The target was a DUF4406 domain-containing protein.

Target sequence: MNIYISGPIEGVDNYREKFERAKRIIEKGENKVINPAGLDLYGLTREQILNLDLVLLNLCDTIYMLKGWESSCGANREFGYALAKGMDIMFERDE

Starting nanobody, numbered sequentially along the chain: DVQLVESGGGLVQPGGSLRLSCAASESIESIIVLAWYRQGPGEQRELVAVIISDGGAIYADSVKGRFTISRDNAKNMVYLLMSNLRPEDTAVYYCNRLFTDPWGQGTQVTVSS

A model of the two together, with the target as the first chain:
Amino acid sequence: MNIYISGPIEGVDNYREKFERAKRIIEKGENKVINPAGLDLYGLTREQILNLDLVLLNLCDTIYMLKGWESSCGANREFGYALAKGMDIMFERDE
Amino acid sequence: DVQLVESGGGLVQPGGSLRLSCAASESIESIIVLAWYRQGPGEQRELVAVIISDGGAIYADSVKGRFTISRDNAKNMVYLLMSNLRPEDTAVYYCNRLFTDPWGQGTQVTVSS
């Protein structure tokens, strides 16, 4: 599976840690994981970053939604795209 | 691990052109995203261009219309064609995958009259 991680970034102090932890959990077997929070995107505009994220998402068959995604505009946009494309949807679970 | 080695830098006059090359140690066909970065003197490293496995490309606003990123999967090469170069393009240029931390030595581009 090609899995895209989606979740809140803006206003979340430890978002990089949350995305990386999720990657380690779901990166098993032959799964390929795209962690957009691990990208060094300095130099791109917000619009360019959003477009890149959609291109990366379009290369995936599965989206993995982190806790708190419901309050994130970026994550909701990615979720809506995934629904429209018919992608498999996974949700981060409570421990 | 895929190793990426940058080359093709040099001294060039303003308005000039250079083509940077990035040679991979193994097949890049399965690598979804490849990119060029640059770091000027005393500056933070910045993303310059991204190329996706389907051939799509995205550019920083500072280089849009002047730089072209491409990939040749058969030769395991990524290229950055730089045109209409300006002094502010002076930097060490790096090729990398977006999801890896190890950086190569880069290739120096100096634009000076």

All structures and effects on binding described here came from computation, and none was measured in an experiment.

The first variant, L98V/F99Y, had an unfavorable predicted effect on binding. In the starting design, both CDR3 residues lay against target L39, and F99 also reached target I34 and N35. The mutations shortened one hydrophobic side chain and added a hydroxyl to the other. The variant could not be placed reliably on the target, so its contacts were unknown, and neither mutation could be blamed alone.

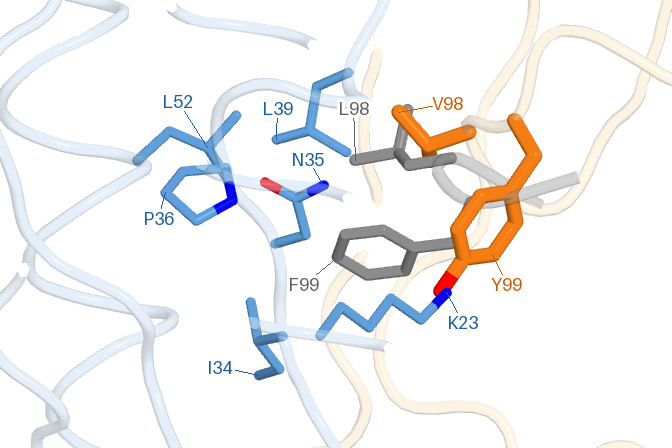
L98V/F99Y laid onto the earlier pose near target I34, N35 and L39, with old side chains gray, new ones orange and target residues blue. The close-ups each come from a single predicted structure, whose polar contacts are dashed; the text follows the consensus of the predictions, so the two can differ.

The starting binder was next altered by L98G, and its modelled grip loosened. Glycine removed the side chain that had rested on target L39 and gave the backbone more freedom. Either change might have mattered in this sequence, but no dependable structure emerged to explain the result.

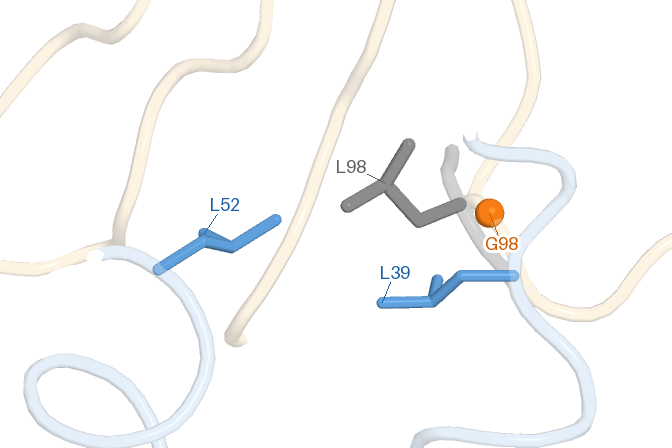
L98G beside target L39 and L52.

I32F/G56T was predicted to strengthen binding, and this variant became the best design so far. In CDR1, F32 met target I34 and L59 as isoleucine had, offering them a broader hydrophobic surface. Position 56 in CDR2 made no lasting contact before or after. Elsewhere, binder V33 lost its contact with target L56, and binder D61 its hydrogen bond to target Q48. The contacts therefore did not readily explain the gain or show which mutation supplied it.

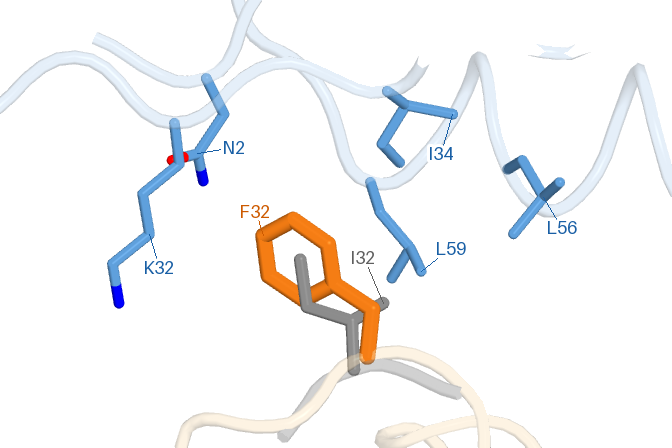
I32F with target K32, I34 and L59.

For I52Y/D54F, the computed verdict was strongly unfavorable. Binder I52 in CDR2 had nestled against V55 and L59 on a target helix, while binder D54 only grazed V55. Two aromatic rings may have been too bulky for that surface, although the lack of a trustworthy pose left this an inference.

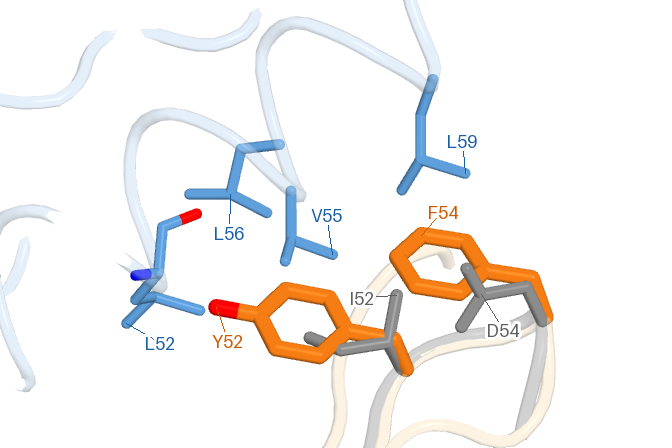
I52Y/D54F laid onto the earlier pose near target V55, L56 and L59.

I58Y was predicted to be very damaging to binding. In the best design so far, this CDR2 isoleucine sat against target L44 and L52, a natural match of aliphatic side chains. Tyrosine's longer, rigid side chain and polar tip plausibly fitted that space poorly, but the variant's position on the target was too uncertain to tell.

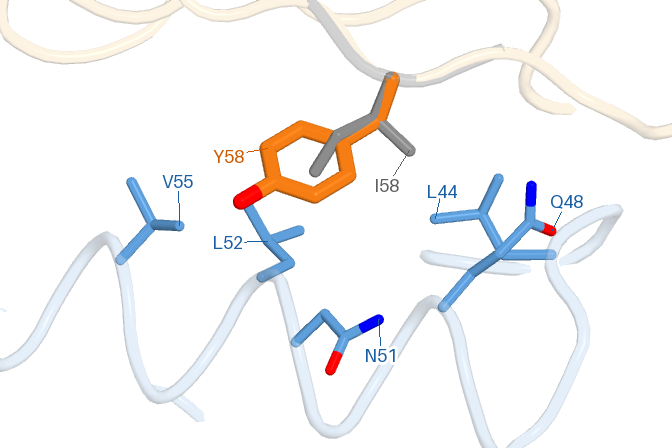
I58Y laid onto the earlier pose near target L44, Q48 and L52.

With S53F/L98Y, the binder's expected hold weakened. S53 in CDR2 had only brushed target L59, whereas L98 had leaned on target L39 and L41. Both replacements were larger, and crowding at either site could have been responsible. No reliable arrangement of the complex was found.

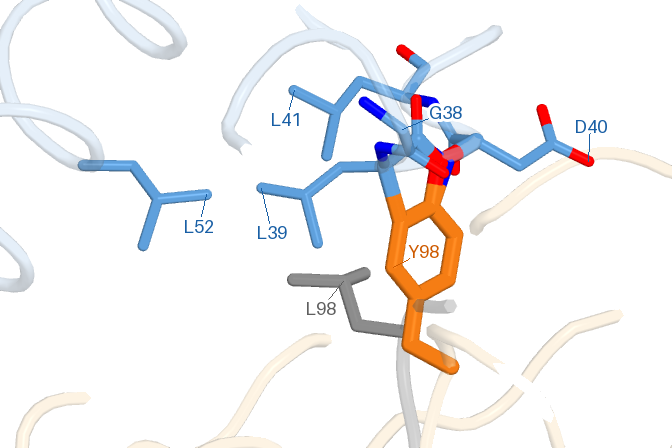
L98Y beside target L39, D40 and L41.

The predicted effect of D54E/I58W was that binding became much weaker. Glutamate lengthened an acidic side chain that had scarcely reached target V55, and tryptophan replaced the isoleucine lying against target L44 and L52. Again the new contacts could not be established. The two mutations were not separated, but together with I58Y the result suggested that position 58 had little room for a large ring. I32F/G56T remained the best design so far.

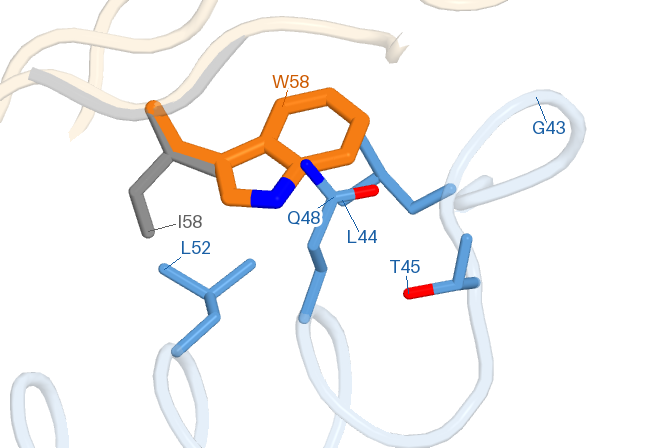
I58W laid onto the earlier pose near target L44, Q48 and L52.

For I52V, the computed verdict was favorable, and the mutation was carried forward. Valine kept the contacts that isoleucine had made with target V55 and L59 while being one carbon smaller. Since the partners were unchanged, the reason was uncertain, but a compact branched side chain may have settled more comfortably against the helix. That reading also fitted the poor result of the variant containing I52Y.

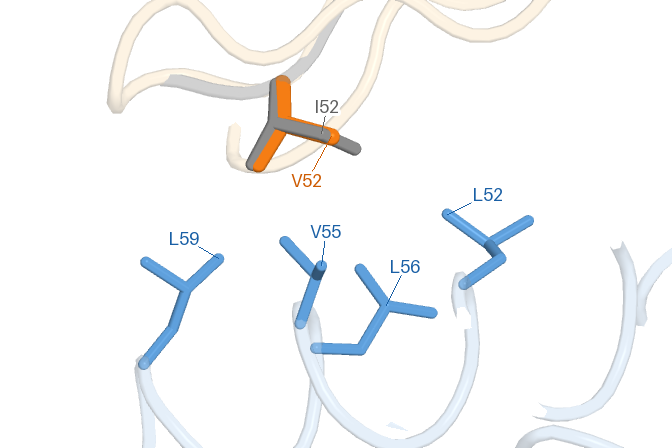
I52V facing target V55, L56 and L59.

S53Y/L98I had an unfavorable effect on predicted binding. Tyrosine turned serine's glancing contact with target L59 into real packing. I98 kept leucine's contact with target L39, and its backbone formed a hydrogen bond with the backbone of target D40. These apparent gains did not explain the decline, a reminder that added contacts need not improve a design. The pair was dropped.

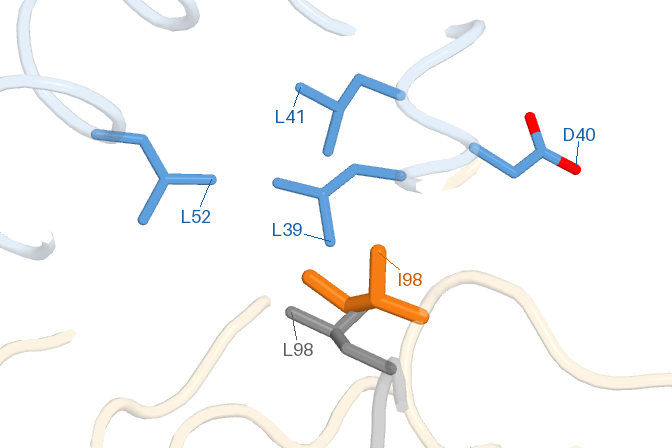
L98I with target L39, D40 and L41.

When the binder was altered by L98I alone, its modelled grip stayed about as it was. Leucine had touched target L39, and isoleucine touched both L39 and L41, with no hydrogen bond to target D40 this time. Exchanging one hydrophobic isomer for another seemed to matter little, which pointed to S53Y as the likelier liability in the previous pair. It also fitted the decline of the variant containing S53F. L98I was not retained.

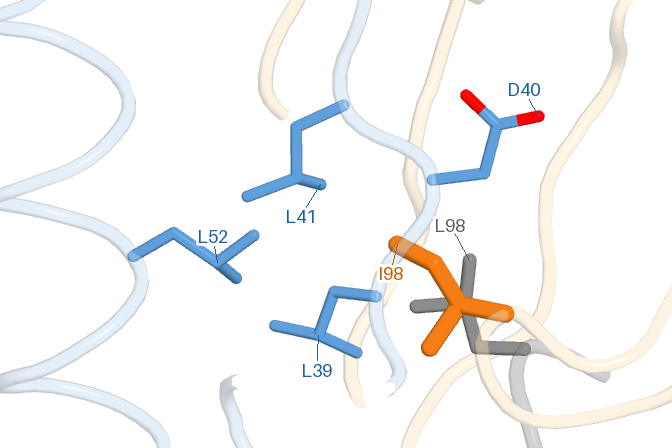
L98I beside target L39, L41 and L52.

I31V/F32I was expected to make binding neither stronger nor weaker. Binder position 31 had no persistent partner with either side chain. In the best design so far, F32 spread across target N2, K32, I34 and L59, whereas the restored isoleucine reached only I34. The ring's wider coverage thus appeared to be worth little, although an offsetting effect of I31V could not be excluded. Neither mutation was kept.

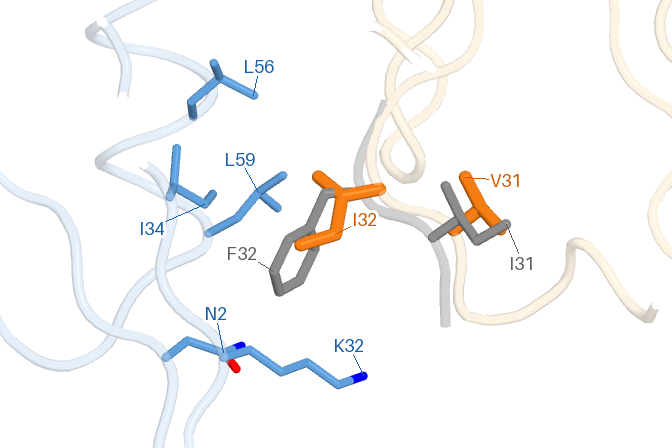
I31V/F32I near target N2, K32, I34 and L59.

L98G was then tried again, now in a binder carrying I32F/I52V/G56T, and the predicted verdict was strongly favorable. Leucine's contact with target L39 disappeared, while the glycine backbone formed a hydrogen bond with the backbone of target D40. Binder V52 also gained a contact with target L56. Glycine's small size and flexibility may have let CDR3 approach the target loop and the whole binder sit better. Because the same mutation had harmed the starting design, any such benefit evidently depended on one or more of the intervening mutations. This variant became the best design so far.

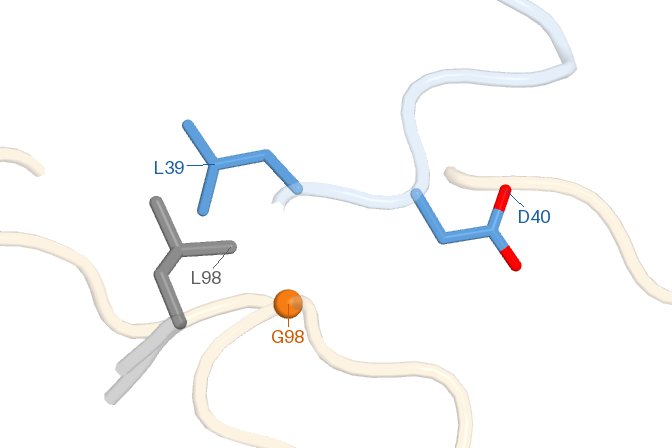
L98G next to target L39 and D40.

The computed effect of T56R on binding was unfavorable. By this stage binder T56 rested against target V55, and arginine kept the same partner, so the contacts alone did not account for the loss. A long, flexible, charged side chain may have suited this hydrophobic spot less well than short, branched threonine, which stayed in the design.

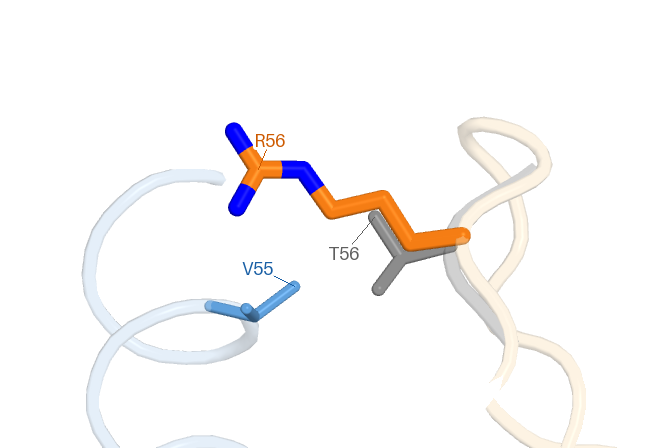
T56R beside target V55.

Altering the binder by D54N left its predicted grip essentially unchanged. Aspartate and asparagine are similar in size and shape, and both lay against target L59. A leucine offers no partner for a charge, so it was reasonable that removing the charge made little difference. The design kept D54.

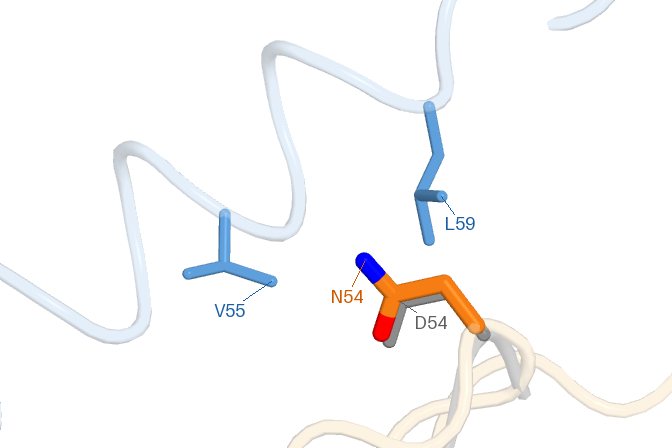
D54N near target V55 and L59.

With F32I on its own, modelled binding became neither stronger nor weaker. Isoleucine again held on to target I34 and gave up the ring's contacts with target N2, K32 and L59. Binder V33 also lost touch with target L56. This supported the view that either hydrophobic residue could serve at position 32. It raised the possibility that G56T had supplied the earlier gain from I32F/G56T, but the surrounding sequence had changed and G56T was never tested alone. F32 was retained.

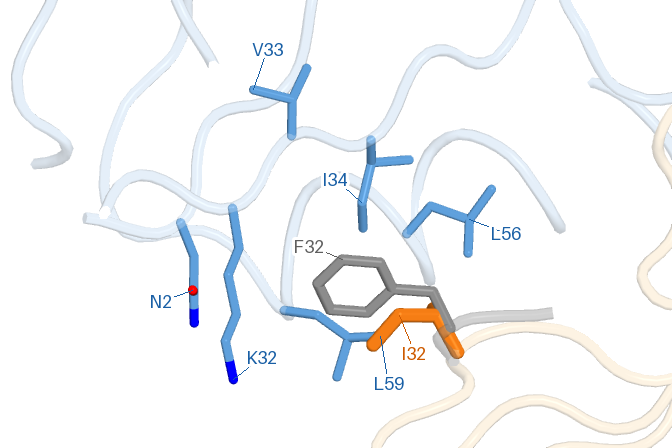
F32I with target N2, K32, I34 and L59.

For V33Y, the predicted binding verdict was neutral. In CDR1, tyrosine preserved valine's contacts with target L39 and L56 and added a hydrogen bond to the backbone of target N35. Elsewhere, binder A35 met target L39, binder V50 met target L52, and binder D61 regained its hydrogen bond to target Q48. Against that, binder F32 parted from target L59, and the backbone hydrogen bond between binder G98 and target D40 was lost. The gains and losses may have roughly cancelled, and the mutation was not adopted.

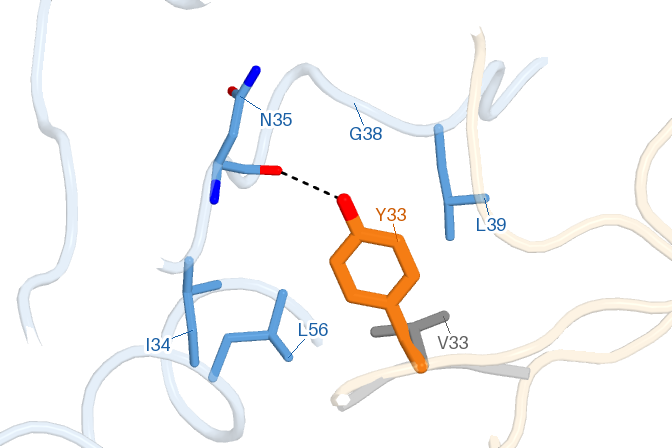
V33Y among target N35, L39 and L56.

V33L/T100G had a favorable predicted effect on binding, and both mutations were kept. Leucine maintained valine's contacts with target L39 and L56 and extended to target L52, joining a cluster of leucines from the target's loop and helix. Position 100 in CDR3 had no regular contact with the target as either threonine or glycine. Better hydrophobic filling by L33 was a plausible explanation, but T100G could have changed how CDR3 bent, and no variant separated the two.

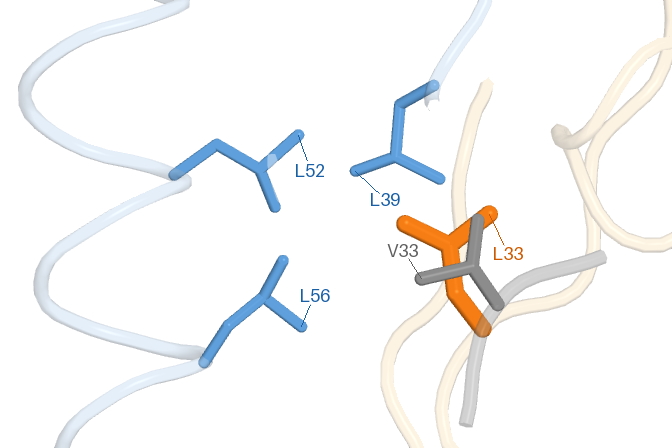
V33L among target L39, L52 and L56.

That variant was the best design overall. It carried I32F/V33L/I52V/G56T/L98G/T100G and was predicted to bind far better than the starting nanobody, with a confidently modelled interface.

Final sequence: DVQLVESGGGLVQPGGSLRLSCAASESIESIFLLAWYRQGPGEQRELVAVIVSDGTAIYADSVKGRFTISRDNAKNMVYLLMSNLRPEDTAVYYCNRGFGDPWGQGTQVTVSS

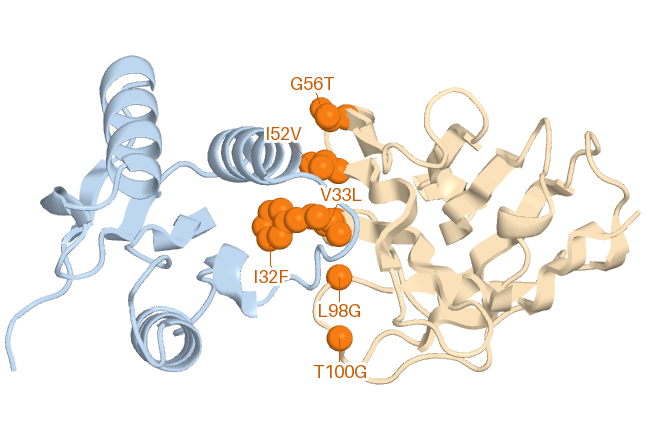
The whole final complex, with the target pale blue, the binder pale orange and the side chains that differ from the start as orange spheres.

Taken together, the predictions favored a binder that covered the target's hydrophobic helix face and neighboring loop with modestly sized, mostly aliphatic side chains. In the final design, binder L33 lay among target L39, L52 and L56. A compact valine at binder position 52 met target V55, L56 and L59, binder I58 met target L44, Q48 and L52, and a short threonine at position 56 rested on target V55. Position 32 accepted phenylalanine or isoleucine against target I34, and position 54 accepted aspartate or asparagine beside target L59.

Along the target loop, the favored design combined packing with hydrogen bonds to the backbone. Glycine at binder position 98 paired with target D40, though it helped only after CDR1 and CDR2 had changed, and binder F99 covered target G38 and L39. The framework took part too: Y37 bonded to the backbone of target D40, Q44 and E46 lay against target Y42, and L47 touched target L41 and L44 while pairing its backbone with that of Y42. On the helix, target Q48 bonded to the backbone of binder Y59. These framework residues and Y59 were never mutated, so their importance was suggested by their contacts alone.

The main thing the predictions disfavored was added bulk in CDR2. Every variant that put an aromatic ring at position 52, 53, 54 or 58 fared worse, although only I58Y was tested alone, and arginine at 56 was also unfavorable. A close fit of small and medium side chains appeared to serve this target better than simply reaching more of its residues.